# Fitting a minibinder to an Mrr-like N-terminal domain

The surface covered by this 92-residue minibinder was a largely helical face of a bacterial restriction system protein containing an Mrr-like N-terminal domain. It combined aromatic side chains with accessible backbone groups and charges of both signs.

Target sequence: MTRYDLPDILYKAIKDMGGQTNIIDVCKYVWEKYKTDLQHSGDLFYSWQYDIRWAATELRKSGRMKAAEISPRGIWEIV

Starting binder: EEEEEEEEVFFEDEELLIAYQQLLIELFEKLKDRGVSEEDAIRIGQEVFERLKATILKGLSEEDERFLEEMAVKMARRIFADEDEEEEFEAQ

Predicted structure:
Amino acid sequence: MTRYDLPDILYKAIKDMGGQTNIIDVCKYVWEKYKTDLQHSGDLFYSWQYDIRWAATELRKSGRMKAAEISPRGIWEIV
Amino acid sequence: EEEEEEEEVFFEDEELLIAYQQLLIELFEKLKDRGVSEEDAIRIGQEVFERLKATILKGLSEEDERFLEEMAVKMARRIFADEDEEEEFEAQ
């Protein structure tokens, strides 16, 4: 698994959680489902929560996630 | 020398891992925004780790402590290597 897998993983995670969630709950969800994969993914395991924040930016650039100023503070929402 | 068990590195304390990485991200992003060099940020992160090791990280195995120390260094390098791809700062 690489950081380039994270945008789709993040999108699906937010969708599974009802279309909106906060960053900590997303991190818990991703860890619970992917912890074995993350642990075998080299440097991604050391920085994956940072790379998830990058993935959110990618989703916003592609129009799949709402812009930060539209969503409540600390809340990530898919379109 | 005793045989080390060749165990898959598995960090069992999910809440500690999540909180630790979030702390590192906030620390290094703030240091980078203030113009601190990568080398100085790594030194600061190691000092923070030593203080945590004496308190909330107390009781971890030496292997886990070394792992978390390495994580701080690699997180700093990852964040400081990121030149133009970081949009989340500017989005608030």
């Amino acid at each position: 698994m690489t950081r380039y897998d994270l945008p789709d993983i993040l999108y699906k995670a937010i969708k599974d959680m009802g279309g909106q969630t906060n960053i900590i709950d997303v991190c818990k969800y991703v860890w619970e489902k992917y912890k074995t994969d993350l642990q075998h993914s080299g440097d991604l395991f050391y920085s994956w929560q940072y790379d998830i924040r990058w993935a959110a930016t990618e989703l916003r650039k592609s129009g799949r996630m709402k812009a930060a100023e539209i969503s409540p503070r600390g809340i990530w929402e898919i379109v | 020398e005793e045989e080390e068990e060749e165990e898959e590195v598995f960090f069992e304390d999910e809440e500690l891992l999540i909180a630790y990485q979030q702390l590192l991200i906030e620390l290094f992003e703030k240091l980078k925004d203030r113009g601190v060099s990568e080398e100085d940020a790594i030194r600061i992160g190691q000092e923070v780790f030593e203080r945590l090791k004496a308190t909330i990280l107390k009781g971890l195995s030496e292997e886990d402590e070394r792992f978390l120390e390495e994580m701080a260094v690699k997180m700093a390098r990852r964040i400081f290597a990121d030149e133009d791809e970081e949009e989340e700062f500017e989005a608030q």

Binder helix 1 lay against target W31, F45, Q49 and R53, while helix 3 covered target Y46, S47 and Y50 and formed salt bridges with D43 and D51. All structures and binding outcomes here were computed, with no experimental measurements behind them. At each step, a script made substitutions in the incumbent, the best design so far.

## Helix 4 and the patch around target W54

The first step, E6G+V9I+E70R+E85M, gave predicted binding superior to that of the starting design. Binder M85 gave up the glutamate's salt bridge with target R3 and settled against Y50, R53 and W54, a plausible home for a flexible, nonpolar side chain. Binder I9 gained contact with target F45 and a backbone hydrogen bond to Q39. Binder R70 kept the hydrogen bond to target Y46, and G6 made no lasting contact. All four substitutions were carried forward, their individual contributions unresolved.

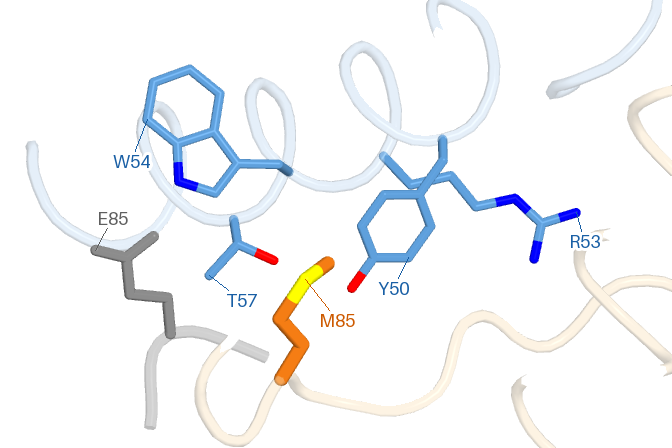
E85M near target Y50, R53 and W54, with the old binder laid onto the new pose, the old side chain gray, the new one orange and target residues blue. These views use one predicted model apiece and draw its polar contacts as dashes; a bond that most other predictions lack is treated as absent in the text.

Next to the new incumbent, E12Q+D82I+M85F+E88I was predicted to bind worse. Binder F85 left the aromatic patch and only grazed target T57 and K61. The isoleucines could not reproduce the hydrogen bond from binder D82 to target Y50, or the links from binder E88 to target R60 and W76. Binder position 12 stayed out of contact, so the damage probably arose around helix 4.

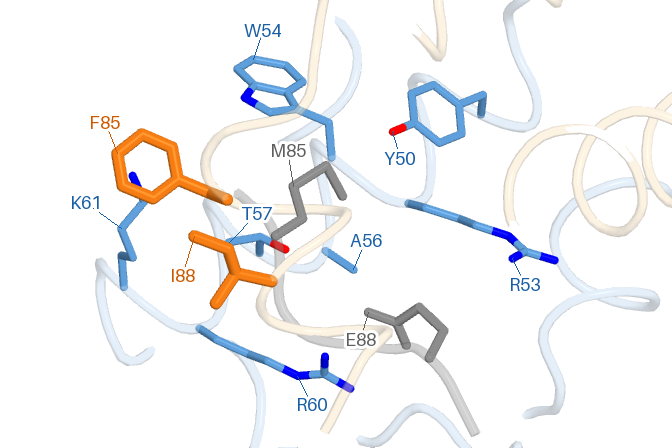
M85F and E88I with target Y50, W54, T57, R60 and K61.

## Helices 1 and 3 along target W31 to Q49

The computed verdict on E14S was reduced binding. Serine in binder helix 1 still touched target W31 and removed a like-charge approach to target E32, which might have seemed helpful. However, binder Q21 lost its hydrogen bond to the backbone of target F45. That indirect change may have mattered, since the local contacts did not explain the result.

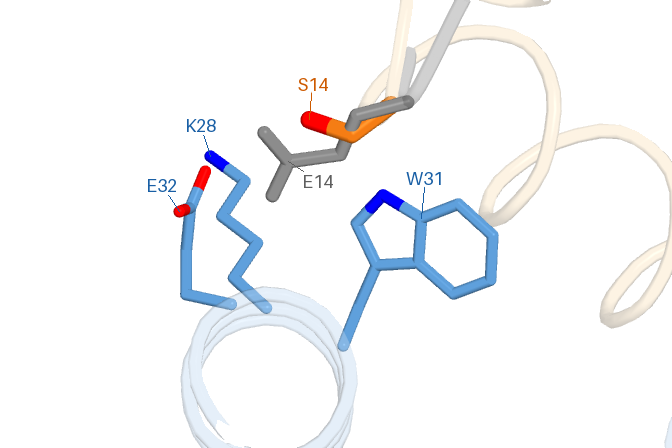
E14S beside target K28, W31 and E32.

K74W, in helix 3, greatly destabilized the modelled complex. The binder's lysine had formed a salt bridge with target D43. Tryptophan still lay against target D43 and Y46 and hydrogen-bonded to the D43 backbone, but in this background those contacts apparently could not replace the charge pair.

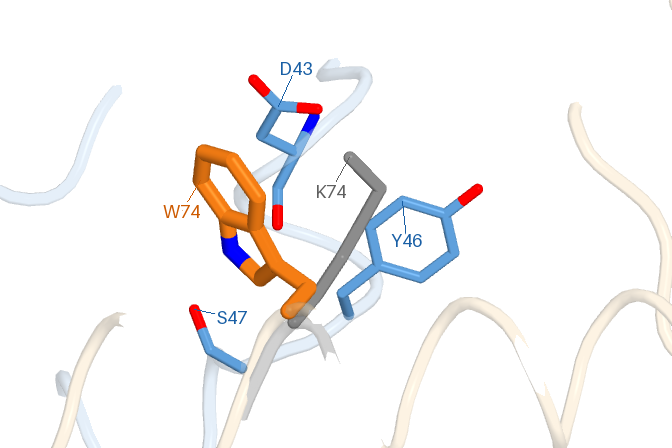
K74W beside target D43, Y46 and S47.

When F67I was set against the incumbent, its predicted binding was superior, and the substitution was kept. The phenylalanine in binder helix 3 had touched target F45 and Y46, whereas isoleucine rested on F45 alone. Losing a contact did not explain the gain, though a smaller side chain may have fitted more easily beside the two rings.

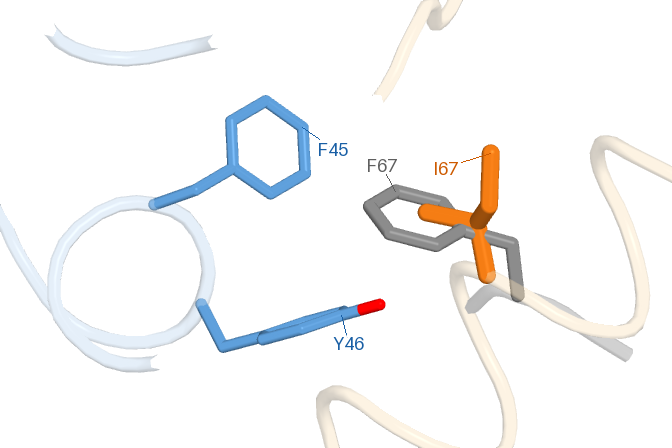
F67I next to target F45 and Y46.

Q22A was expected to bind about as well as the incumbent and was not adopted. Alanine surrendered hydrogen bonds to target Q49 and R53 and contact with I24, while binder Q21 gained a hydrogen bond to the backbone of target W48. Either the glutamine at binder position 22 contributed little, or adjustments nearby compensated.

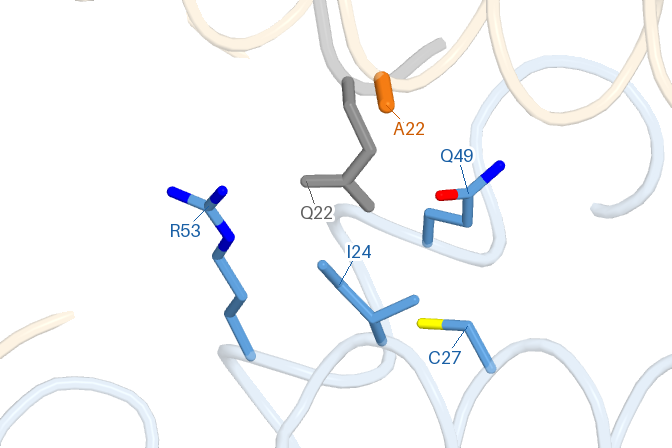
Q22A among target I24, C27, Q49 and R53.

## The binder's N-terminal loop and helix 3 near target Q39 to S47

For I9A, the verdict was essentially unchanged predicted binding, so isoleucine stayed. Alanine lost target Y46 but kept contact with F45 and the backbone-to-backbone hydrogen bond with Q39, which needed no particular side chain. Binder E14 also lost a hydrogen bond to target W31 and a salt bridge with K35, both present in the incumbent by then.

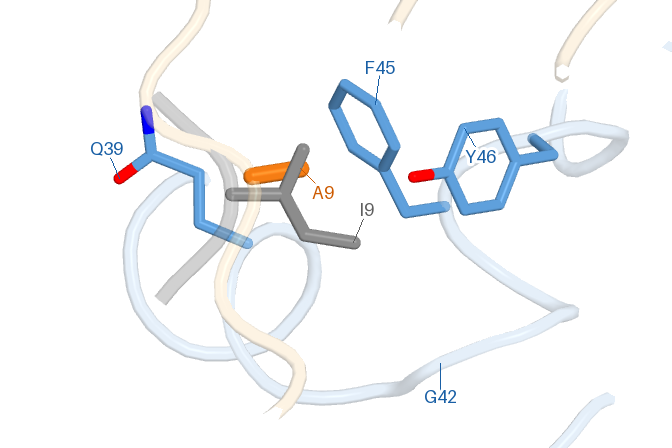
I9A with target Q39, G42, F45 and Y46.

E7M+K74W+E83D+A91I made no clear difference to predicted complex formation and was set aside. Binder W74 again sacrificed the salt bridge with target D43, but this time it also touched and hydrogen-bonded to target S47. Binder M7 only brushed the target, and D83 and I91 made no lasting contact. The added S47 interaction may have compensated, but with I67 now present and three accompanying substitutions, the reason tryptophan was tolerated remained uncertain.

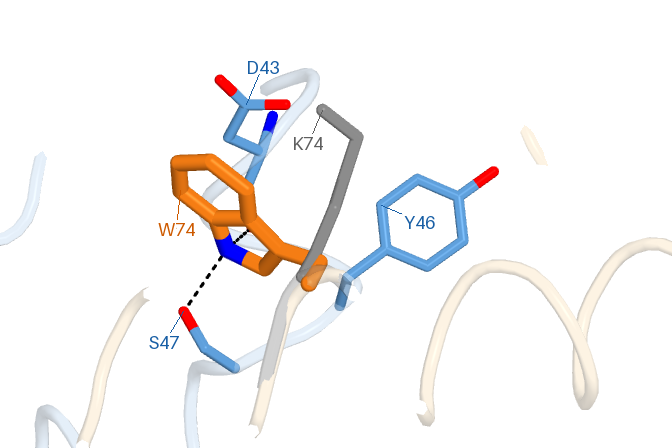
K74W with target D43, Y46 and S47.

I9F destabilized the modelled complex. Phenylalanine kept the backbone pairing with target Q39 and still lay against F45 and Y46, so the contacts offered no clear explanation. Given that alanine had been tolerated, a rigid ring may simply have been too bulky here.

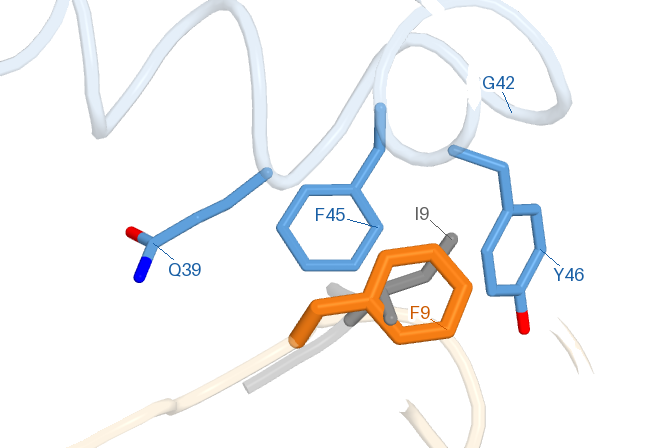
I9F beside target Q39, F45 and Y46.

## The central contacts at target W48 to Y50 and their flanks

Compared with the incumbent, E7G+I18L+E29M+D33M showed superior predicted binding, and all four substitutions were carried forward. At binder position 18, side-chain contact moved from target K28 and Q49 to W31 and W48, whose rings offered leucine a nonpolar surface. Binder Q21 added contact with target S47 and another hydrogen bond to Q49. Binder M29 gave up a salt bridge with target R53, while G7 and M33 made little or no contact. The leucine was a plausible contributor, but it was never tested alone.

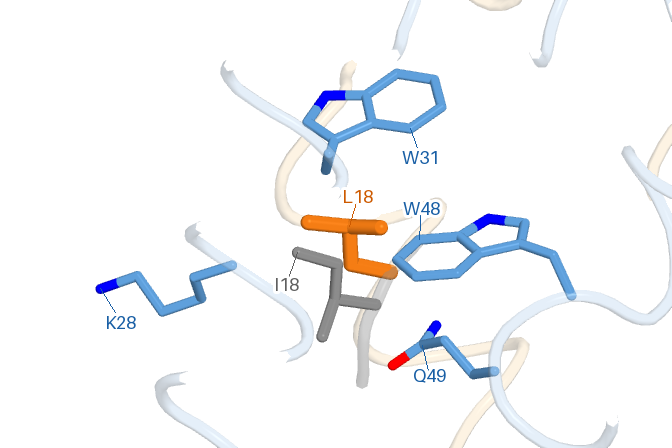
I18L among target K28, W31, W48 and Q49.

Next to that design, E14D+Q21E+I25L+I67V was predicted to bind worse. Binder Q21 had hydrogen-bonded to the backbone of target F45, Y46 and Q49. Glutamate, lacking the amide's donor group, lost that network and bonded to target W48 and Q49 instead. Binder D14, L25 and V67 kept broadly similar partners, making Q21E the leading suspect.

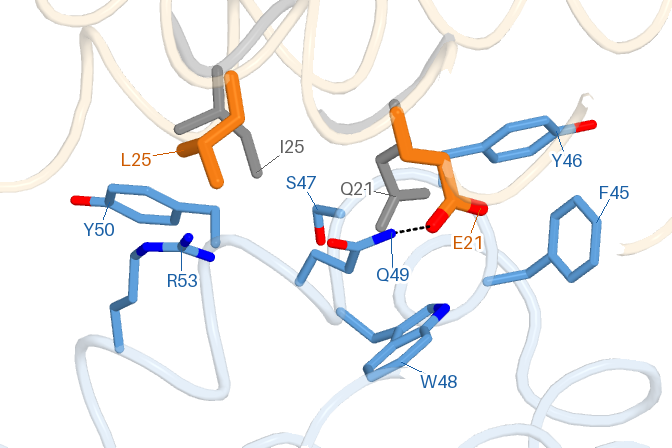
Q21E and I25L with target F45 through Y50 and R53.

The computed verdict on F11A+E14K+Q21Y+E88I was greatly reduced binding. Binder K14 lost target W31 and K35, perhaps repelled by the latter, and binder Y21 made none of the glutamine's hydrogen bonds. The binder shifted, breaking the backbone pairing of its I9 with target Q39. Binder I88 traded the salt bridge with target R60 for contact with Y50, R53 and W54, while binder A11 stayed off the interface.

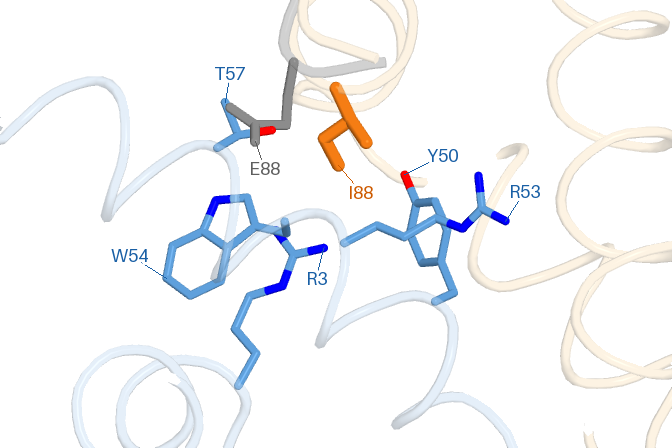
E88I near target Y50, R53, W54 and T57, with the old binder laid onto the new pose.

E14R+L17I+R78I+E88I destabilized the predicted complex. Binder R14 and I17 both lost hold of the target, including its W31, and binder I78 could not maintain the salt bridge with target D51. The binder again moved and lost its loop pairing with target Q39, while its I88 lay on the patch around target W54. Any of these changes could have contributed.

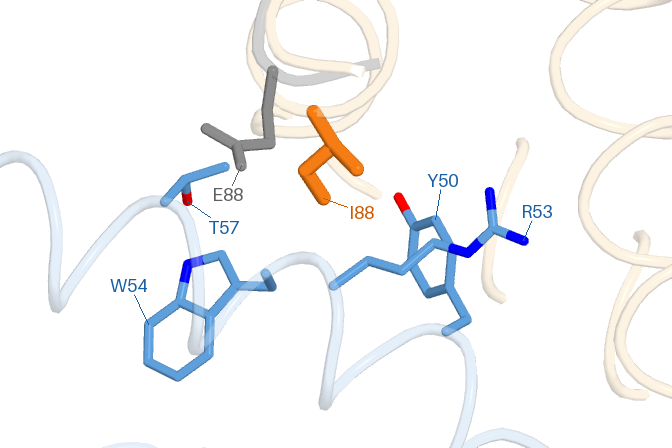
E88I against target Y50, R53, W54 and T57, with the old binder superimposed on the new pose.

Set against the incumbent, E14D+I25V+E88Y+A91V was practically indistinguishable in predicted binding and was not kept. Binder D14 preserved the bonds to target W31 and K35, and binder V25 still reached target Q49, Y50 and R53. Binder Y88 spread over target Y50, R53, W54 and T57, possibly offsetting the lost salt bridge with R60. Binder V91 had no steady partner.

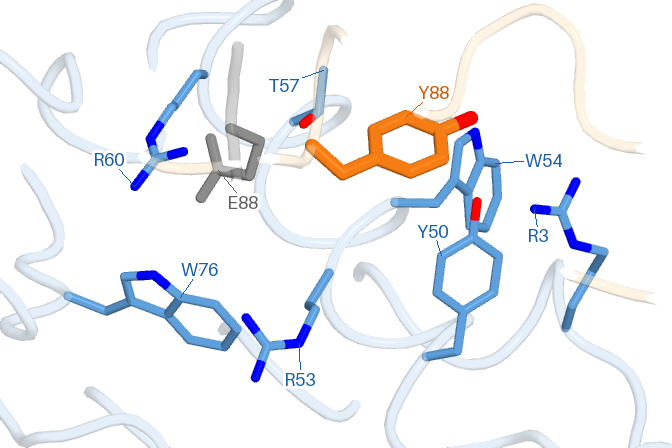
E88Y with target Y50, R53, W54, T57 and R60.

For L18M+Q21T+R70V+Q92H, the predicted consequence for complex formation was a loss. Binder M18 still met both target tryptophans, W31 and W48, but T21 in the binder lost the hydrogen bonds to the target backbone, probably for lack of reach. Binder V70 and H92 also gave up hydrogen bonds to target Y46 and R73, respectively, so threonine could not take all the blame.

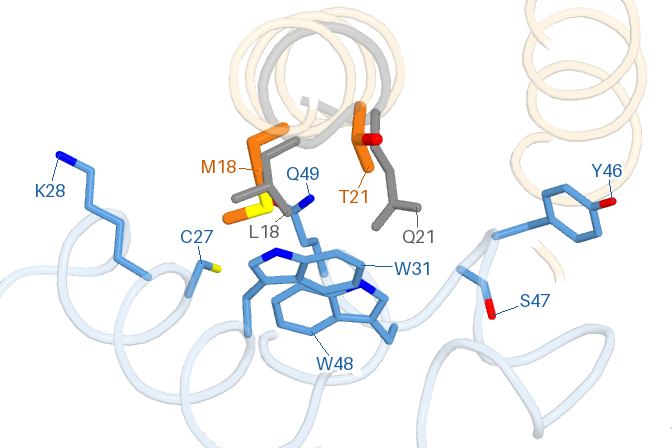
L18M and Q21T among target C27, W31, Y46, W48 and Q49.

I9E+F11L+I67V+R78D destabilized the modelled complex. Binder E9 disengaged from target Q39, F45 and Y46. Binder D78 lost the salt bridge with target D51, now a like charge, and the bridge from binder K74 to target D43 also disappeared. Contacts changed little at binder L11 and V67, suggesting that the new acids were poorly suited to this aromatic and acidic surface.

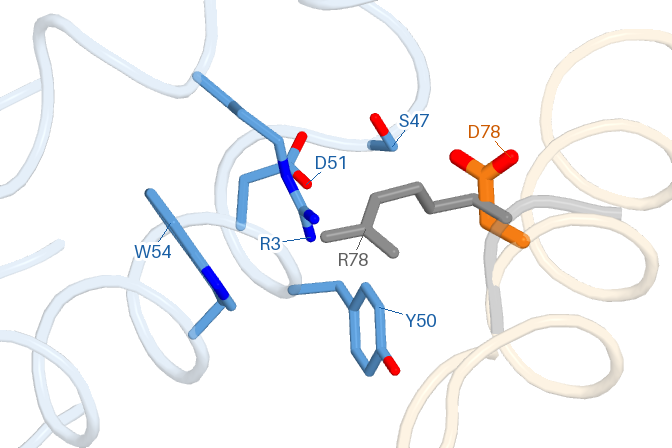
R78D near target R3, S47, Y50 and D51.

Against the incumbent, E8Y+D13N+E15A+L16V gave about the same predicted binding and was not adopted. Binder Y8 kept contact with target H40 and added Q39, while the other three positions had no steady contact before or after. Extra coverage at this edge brought no evident benefit.

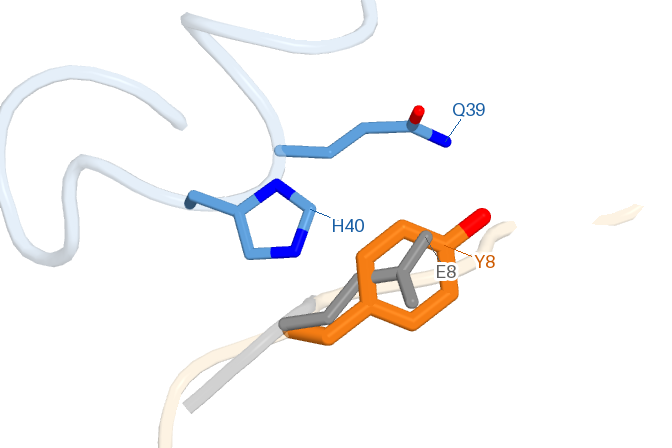
E8Y beside target Q39 and H40.

## The interface as a whole

The best design carried E6G+E7G+V9I+I18L+E29M+D33M+F67I+E70R+E85M. It was predicted to bind far better than the start, and its interface was modelled with confidence.

Final binder: EEEEEGGEIFFEDEELLLAYQQLLIELFMKLKMRGVSEEDAIRIGQEVFERLKATILKGLSEEDERILERMAVKMARRIFADEDMEEEFEAQ

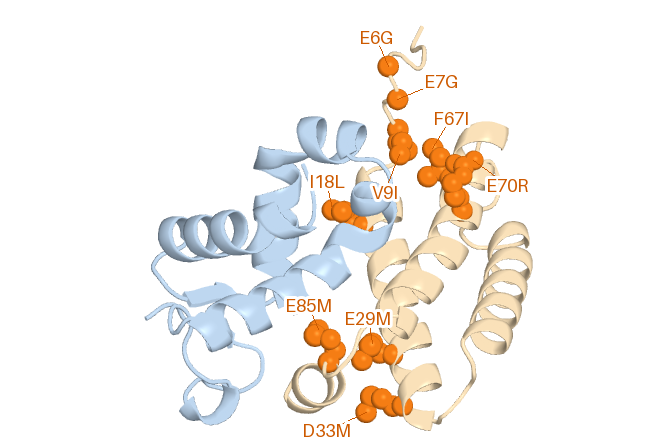
The whole final complex, with the target pale blue, the binder pale orange and side chains that differ from the start as orange spheres.

The predictions favored glutamine at binder position 21, hydrogen-bonded to the backbone of target F45, Y46 and Q49. Every replacement fared worse, although none was tested alone. Around it they favored aliphatic binder side chains: L17 and L18 on target W31, isoleucine or valine at 25 on target Y50, and M85 on target Y50 and W54. Beside target F45, isoleucine beat phenylalanine in single substitutions at both binder positions 9 and 67, and alanine sufficed at 9.

Among the charges, the predictions favored an acid at binder position 14 near target K35, binder R78 opposite target D51, and binder K74 opposite target D43, where tryptophan was tolerated in only one of two backgrounds. Binder position 88 accepted glutamate or tyrosine. The choices to avoid in the binder were phenylalanine at 9 or 67 and serine at 14 and, on the weaker evidence of combined substitutions, a positive charge at 14, an acid at 9 or 78, phenylalanine at 85 and isoleucine at 88.